# Nanobody variants against a Pseudomonas DUF3969 family protein

The target is a DUF3969 family protein from Pseudomonas. Its site is a mostly helical surface that mixes acidic, hydrophobic and basic side chains, and the binder is a 115-residue nanobody.

Target sequence: RVVKINLSPFLTLSNNRVTDGGWEMRLCYGIEASQAEGFLSIFVLGVLWSLKKGFINIEDAEGFIFKPATSKVVRDEFGFEELALLIDAGCELEDVKSLVFDKLDENIDTLIERVSHIVSAKTDGRGLIDKNIFLVNDGGE

Starting nanobody: QLQLVESGGGLVQAGGSMRLSCAASRNVELYWMGWHRQAPGKQRELVAKILLSAAEYADSVKGRFTISRDNTKNTVYLQMNSLKVEDTAVYYCAARSAGGEDAYWGQGTQVTVSS

Predicted starting complex, target first:
Amino acid sequence: RVVKINLSPFLTLSNNRVTDGGWEMRLCYGIEASQAEGFLSIFVLGVLWSLKKGFINIEDAEGFIFKPATSKVVRDEFGFEELALLIDAGCELEDVKSLVFDKLDENIDTLIERVSHIVSAKTDGRGLIDKNIFLVNDGGE
Amino acid sequence: QLQLVESGGGLVQAGGSMRLSCAASRNVELYWMGWHRQAPGKQRELVAKILLSAAEYADSVKGRFTISRDNTKNTVYLQMNSLKVEDTAVYYCAARSAGGEDAYWGQGTQVTVSS
């Protein structure tokens, strides 16, 4: 069975384009359920490395993946408990930055190491078997 | 399941120091690890919690207590300095996932501060 993962909360579109006639499109990935944990873990890993390299800031990373609502979905709807814990920990990076800034880089490395372990364990070498990338129109039911 | 075992409690004079330990049965690096306490006749209250390197403390213990962890030993510590009689309580170690609904608790260890 294919699990549809809507990346709309994780993709930043123009801030001033939300209601200009209801034509806003959303990018969607159709992914086999058995591949979903690996896919999401690779996405998290990409966000973490982008943060580590300074290509995005923590606010951007929160917009992509590190929100409590996201970890709740990952845990409750998908059952990916370790990934949900990792997303929870990522939600605390802003506190690390403001309270113990000299530990921020180390803590990002910790998360990278842990999610890399998930990627290695949860991607089965066949890659994405049923990858389907498509746009969804907000006006299309 | 995650099991937590506290140790290090006992009797100490006011002004003294004590360190509590909480040994976890497996890796807890990504959990909110915390210490709570319950004094006689009072509700259980959060004392300190830590996730990654970020720690938070109850106002009543700031500057006197330090939470820390050793992930190689799966152990969380509470260093308690400048102890006061009002710190007398049973201290419990806790581990929580996001949302706090999946809390795991230890059995508790008694800390008694005498004047």

Numbering is sequential along each chain and follows no antibody scheme. All structures and outcomes here are predicted, not measured. Each design is built on and compared with the parent sequence, meaning the best design up to that point.

## L52N+A55Q+A98R

In the nanobody's CDR2 loop, L52 rests against target A89 and N107, while A55 grazes target L99. In CDR3, A98 contacts target D88 and hydrogen-bonds to it through the backbone. Relative to the parent sequence, predicted binding deteriorates sharply. No reliable pose emerges. Making position 52 polar may cost hydrophobic packing, but the three effects cannot be separated.

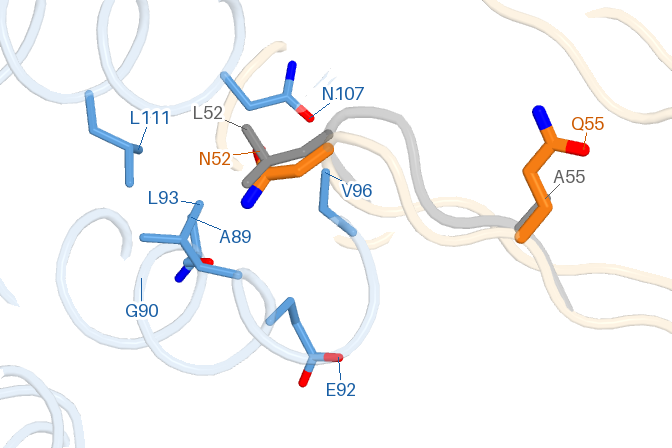
L52N+A55Q is overlaid on the parent pose near target A89, E92 and N107, with old side chains gray, new ones orange and target residues blue. In every panel, a dashed line is a polar contact in that particular model; the text counts only contacts that most of the models share.

## A98P

Proline replaces A98, whose backbone bonds to target D88. The modelled interface is much worse than that of the parent sequence, and the nanobody's placement becomes uncertain. Proline lacks an amide hydrogen and restricts the backbone, so it may break that bond or distort CDR3.

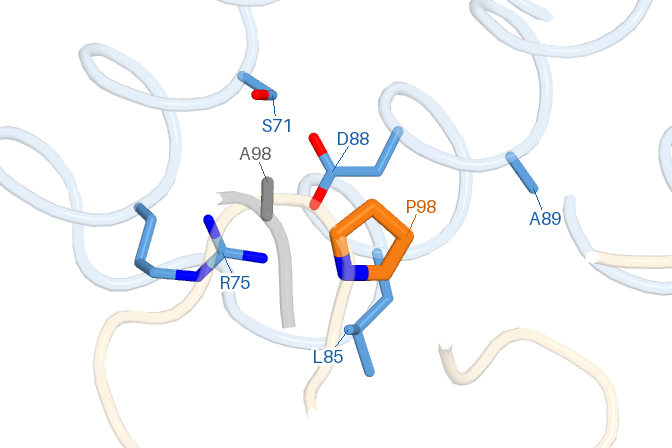
A98P is overlaid on the parent pose near target L85 and D88.

## S97P+A98P

Prolines replace both S97, which lightly brushes target R75, L85 and D88, and A98, the partner of target D88. This design is predicted to underperform the parent sequence by a wide margin. It has no dependable pose, and the second proline probably leaves the backbone problem of A98P unrelieved.

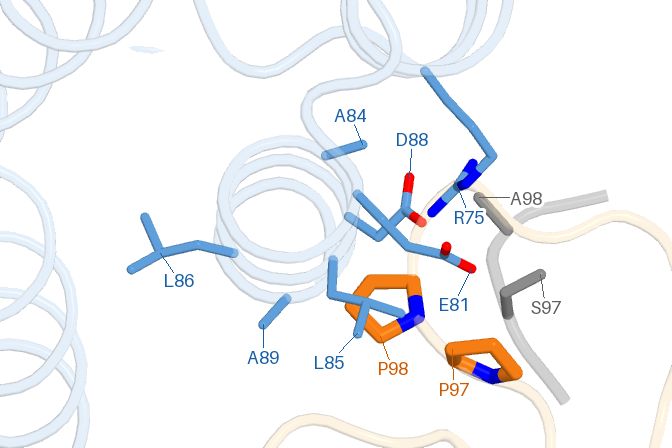
S97P+A98P is overlaid on the parent pose near target R75, L85 and D88.

## W32R+A98P+D102E

W32 in CDR1 lies against target E92, A98 meets target D88, and D102 has no lasting target contact. Grafting these edits onto the parent sequence greatly loosens its predicted grip. The new contacts are unresolved. Since A98P alone causes a large loss, little can be inferred about the other two edits.

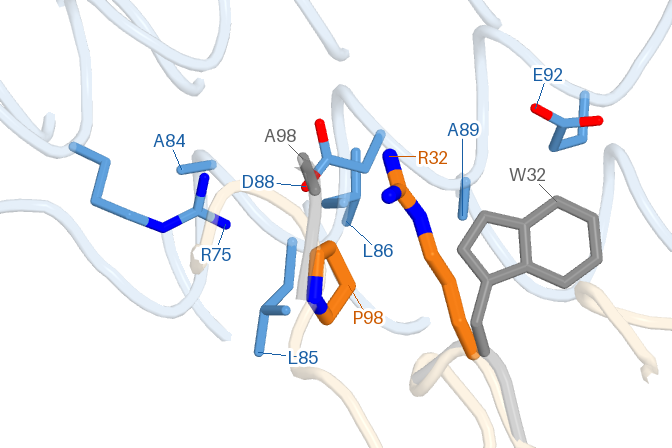
W32R+A98P is overlaid on the parent pose near target D88 and E92.

## L30I+Y31W+A54R

L30 sits against target L85, L86 and R114, Y31 touches target L85, and A54 touches target D95. Against the parent sequence, the computed outcome is negative for binding. No trustworthy pose explains why. Reshaped side chains may fit the target's leucine patch less well, or arginine may crowd CDR2 despite its complementary charge.

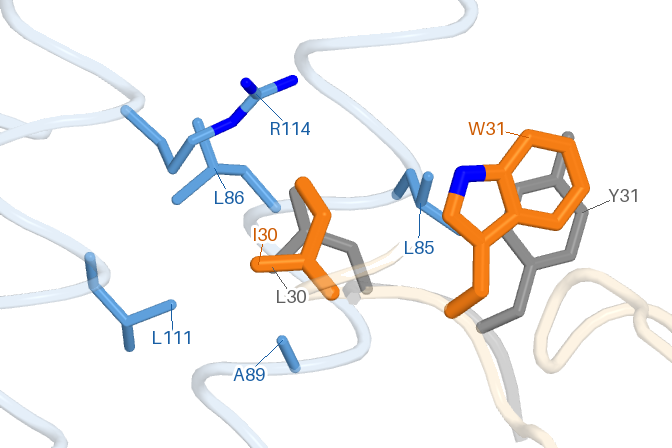
L30I+Y31W is shown with target L85, L86 and R114.

## Y31F+L51K

Y31 contacts target L85, and L51 lies across target A89 and E92. With both replaced, expected binding falls far below that of the parent sequence, and the complex is poorly defined. Lysine could in principle pair with target E92, but partly burying a charge beside target A89 may cost more. Loss of the tyrosine hydroxyl could also contribute.

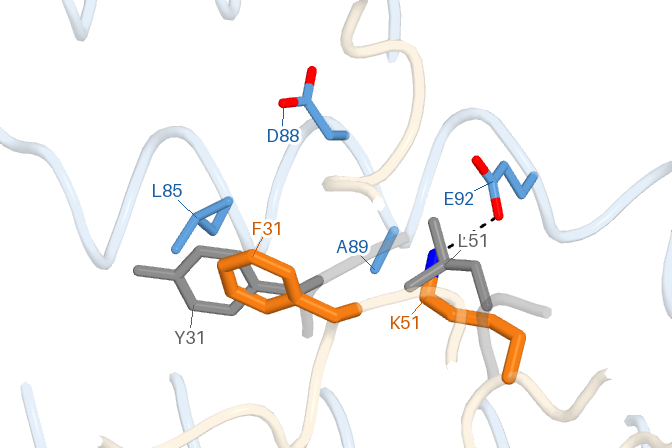
Y31F+L51K is shown with target L85, A89 and E92.

## S53L

S53 touches target K103 and hydrogen-bonds to target N107 through both side chain and backbone. With leucine here, the predicted interface is much weaker than that of the parent sequence. No clear pose results. Leucine removes the hydroxyl and adds bulk at a spot that probably suits a small polar residue.

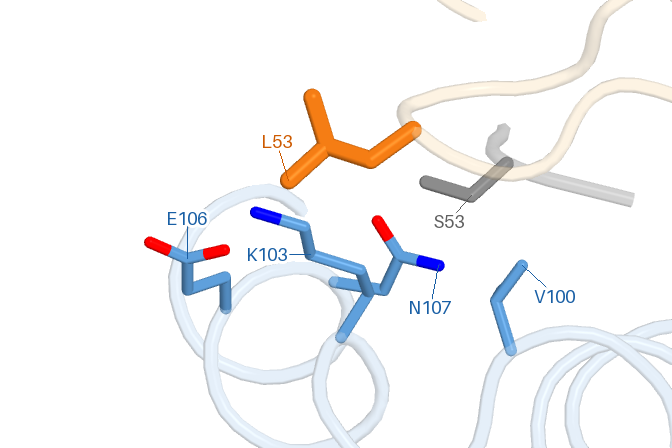
S53L is shown with target K103 and N107.

## G100Q

G100 in CDR3 makes no persistent contact with the target. The glutamine design is predicted to outperform the parent sequence, and G100Q is carried forward.

Q100 reaches target R75, plausibly extending the interface with a long, neutral polar side chain. Elsewhere, L30 gains target A89, W32 hydrogen-bonds to target E92, and L51 gains target V96. L51 and L52 leave target A89, and E29 leaves target T110, so a shift in seating may also contribute.

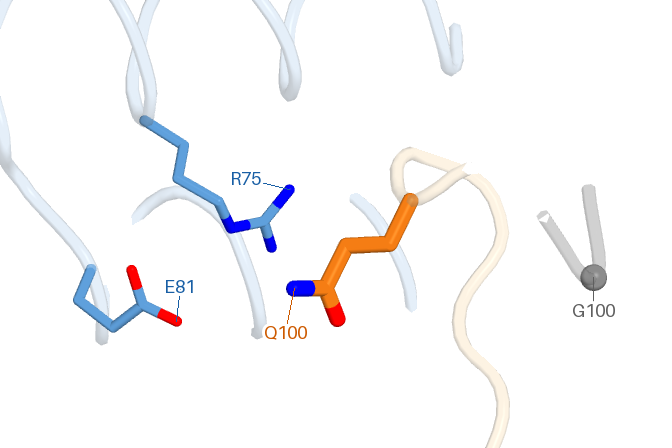
G100Q is shown near target R75 and E81, with the earlier binder overlaid on the new pose.

## W32L+M33V+G99K

W32 contacts and hydrogen-bonds to target E92, M33 has no regular target partner, and the G99 backbone bonds to target D88. Adding these edits to the parent sequence greatly tightens its modelled grip, and all three are carried forward.

K99 lies along target P68, D88 and C91 and forms a salt bridge with target E92, while neither L32 nor V33 steadily touches the target. E29 regains target T110 but loses its salt bridge to target R114. L51 trades target V96 for A89, and L52 trades target T110 for V96. A positive charge at the acidic patch is a plausible cause of the gain, although no edit is tested alone.

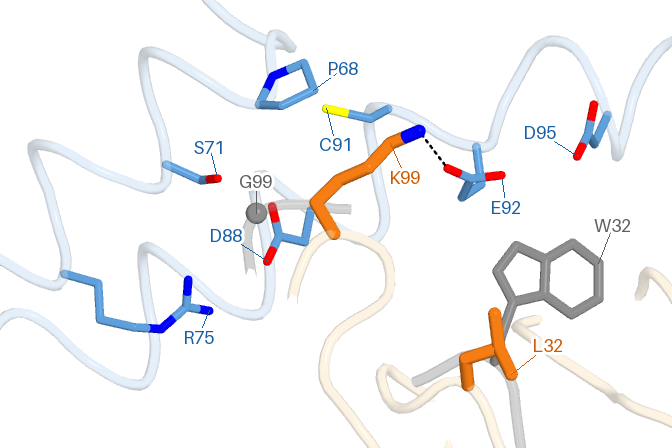
W32L+G99K is shown with target P68, D88, C91 and E92.

## L30W+S53L

L30 nestles among target L85, L86, A89 and R114, while S53 touches target K103 and bonds to target N107. The computed effect on binding is strongly negative relative to the parent sequence, and the pose is unreliable. S53L could account for this by itself, so crowding by tryptophan remains only a possibility.

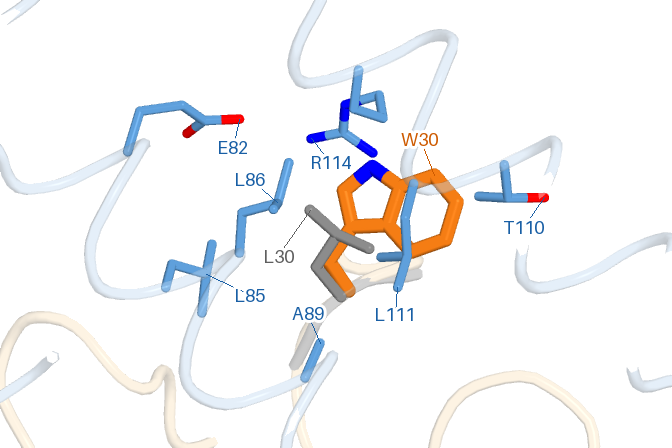
L30W is overlaid on the parent pose near target L85, L86, A89 and R114.

## A98K+K99N

A98 contacts target D88 and E92. K99 touches target P68, D88 and C91 and pairs with target E92. Relative to the parent sequence, predicted binding improves, and both edits are carried forward.

K98 takes over the salt bridge to target E92 and lies against target D88 and C91. N99 stays on target P68 and D88 and hydrogen-bonds to the latter. L52 and A54 also gain contact with target E92, although binder E56 comes close to that like charge. The pair probably helps by retaining the charge pairing while freeing position 99 for a hydrogen bond.

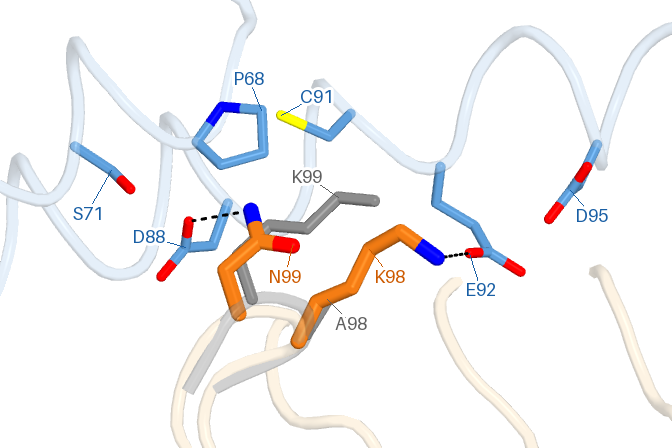
A98K+K99N is shown with target P68, D88, C91 and E92.

## N99S

N99 rests on target P68 and D88 and hydrogen-bonds to that aspartate. With serine, the modelled interface is far poorer than that of the parent sequence.

S99 keeps target P68 and hydrogen-bonds to target S71, R75 and D88, while K98 gains target P68. These local contacts do not explain the loss. The cause may lie in CDR2, where L51 loses target A89 and L52 moves from target E92 and V96 to T110 and L111. Extra hydrogen bonds in one loop need not improve the whole interface.

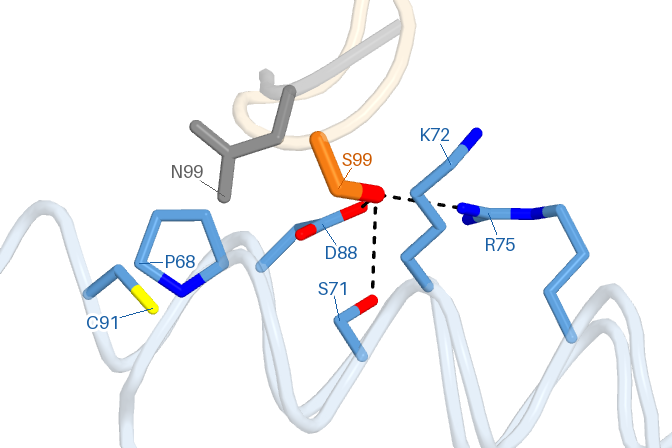
N99S is shown with target P68, S71, R75 and D88.

## S53W

Tryptophan replaces S53, the neighbor of target K103 and hydrogen-bond partner of target N107. The design is expected to trail the parent sequence by a large margin. W53 still touches target K103 and bonds to target N107, but the backbone hydrogen bond disappears, as does the packing of S97 against target D88. As with leucine, bulk probably prevents the close approach that serine allows.

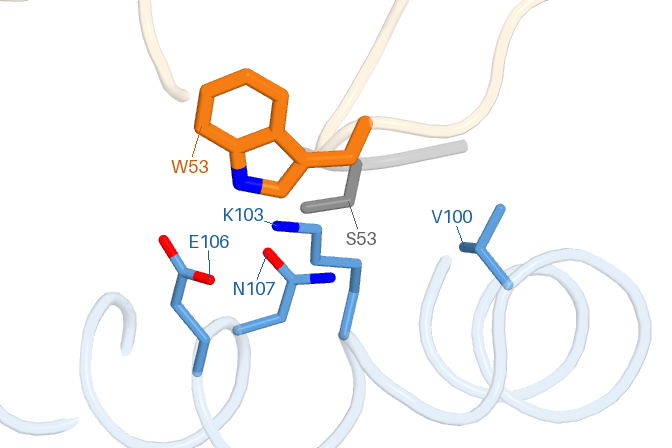
S53W is shown with target V100, K103 and N107.

## S97A+N99R

S97 now hydrogen-bonds to target R75 and D88, while N99 touches target P68 and bonds to target D88. Introducing both edits severely weakens the predicted hold of the parent sequence, leaving no well-defined pose. Alanine removes a bonding hydroxyl, and arginine may fit poorly beside the binder's positive K98. Either or both could be responsible.

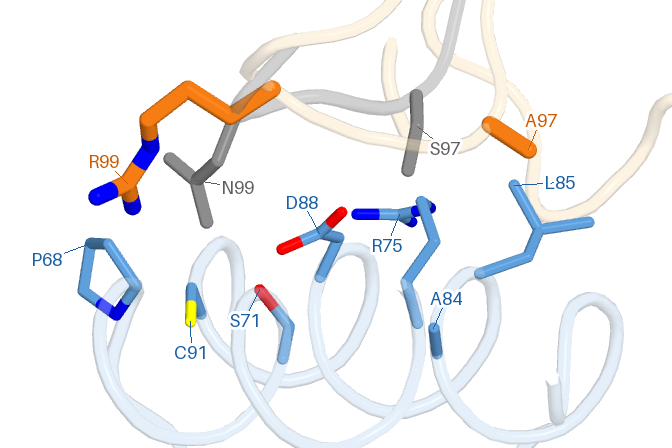
S97A+N99R is overlaid on the parent pose near target P68, R75 and D88.

## L52Y+A54F

L52 contacts target E92, V96 and N107, and A54 contacts target E92, D95 and V96. Compared with the parent sequence, the computed result is highly unfavorable for binding. The nanobody cannot be placed with confidence. Two aromatic rings may exceed the room between CDR2 and the target helices.

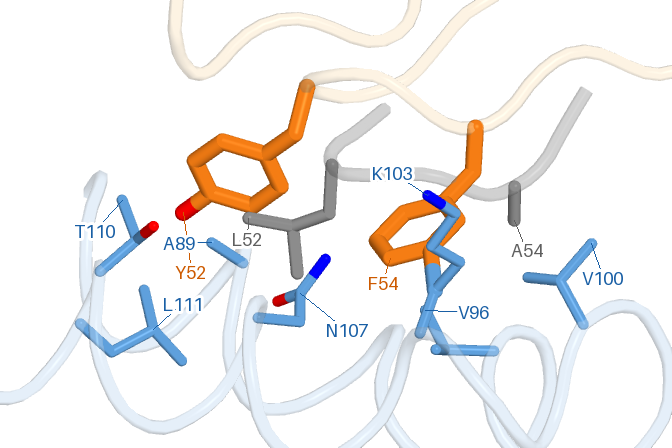
L52Y+A54F is shown with target V96, K103 and N107.

## W32L+M33V+A98K+G99N+G100Q

The best design overall differs from the start by these five edits. It is predicted to bind far better than the starting nanobody, and its interface is modelled with confidence.

Final nanobody: QLQLVESGGGLVQAGGSMRLSCAASRNVELYLVGWHRQAPGKQRELVAKILLSAAEYADSVKGRFTISRDNTKNTVYLQMNSLKVEDTAVYYCAARSKNQEDAYWGQGTQVTVSS

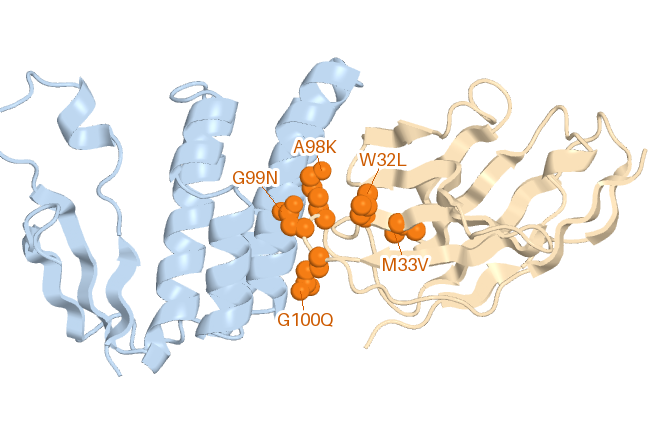
The whole final complex is shown with the target pale blue, the binder pale orange and side chains that differ from the start as orange spheres.

## What the target wants from a binder

The predictions favor a CDR3 that meets target R75, D88 and E92 with a lysine and neutral polar side chains. Binder K98 pairs with target E92, N99 bonds to target D88, Q100 bonds to target R75, and S97 bridges target R75 and D88. Among the retained edits, only G100Q shows its benefit in isolation.

In the other loops, the favored design places L30 and Y31 on the hydrophobic patch around target L85, with N27 bonding to target R114. Aliphatic L51, L52 and A54 cover the stretch from target A89 to V96, and the small, polar S53 holds target N107. Tryptophan at binder position 32 is not required.

Single edits argue most directly against proline at binder position 98, bulky residues at 53 and serine in place of N99. Combined edits suggest, less firmly, avoiding charged or polar replacements for L51 and L52, and paired aromatic rings at 52 and 54. Positive charge is no general remedy for the acidic patch: several designs that add it fare worse, and those with predicted gains place a lysine at 98 or 99, within reach of target E92.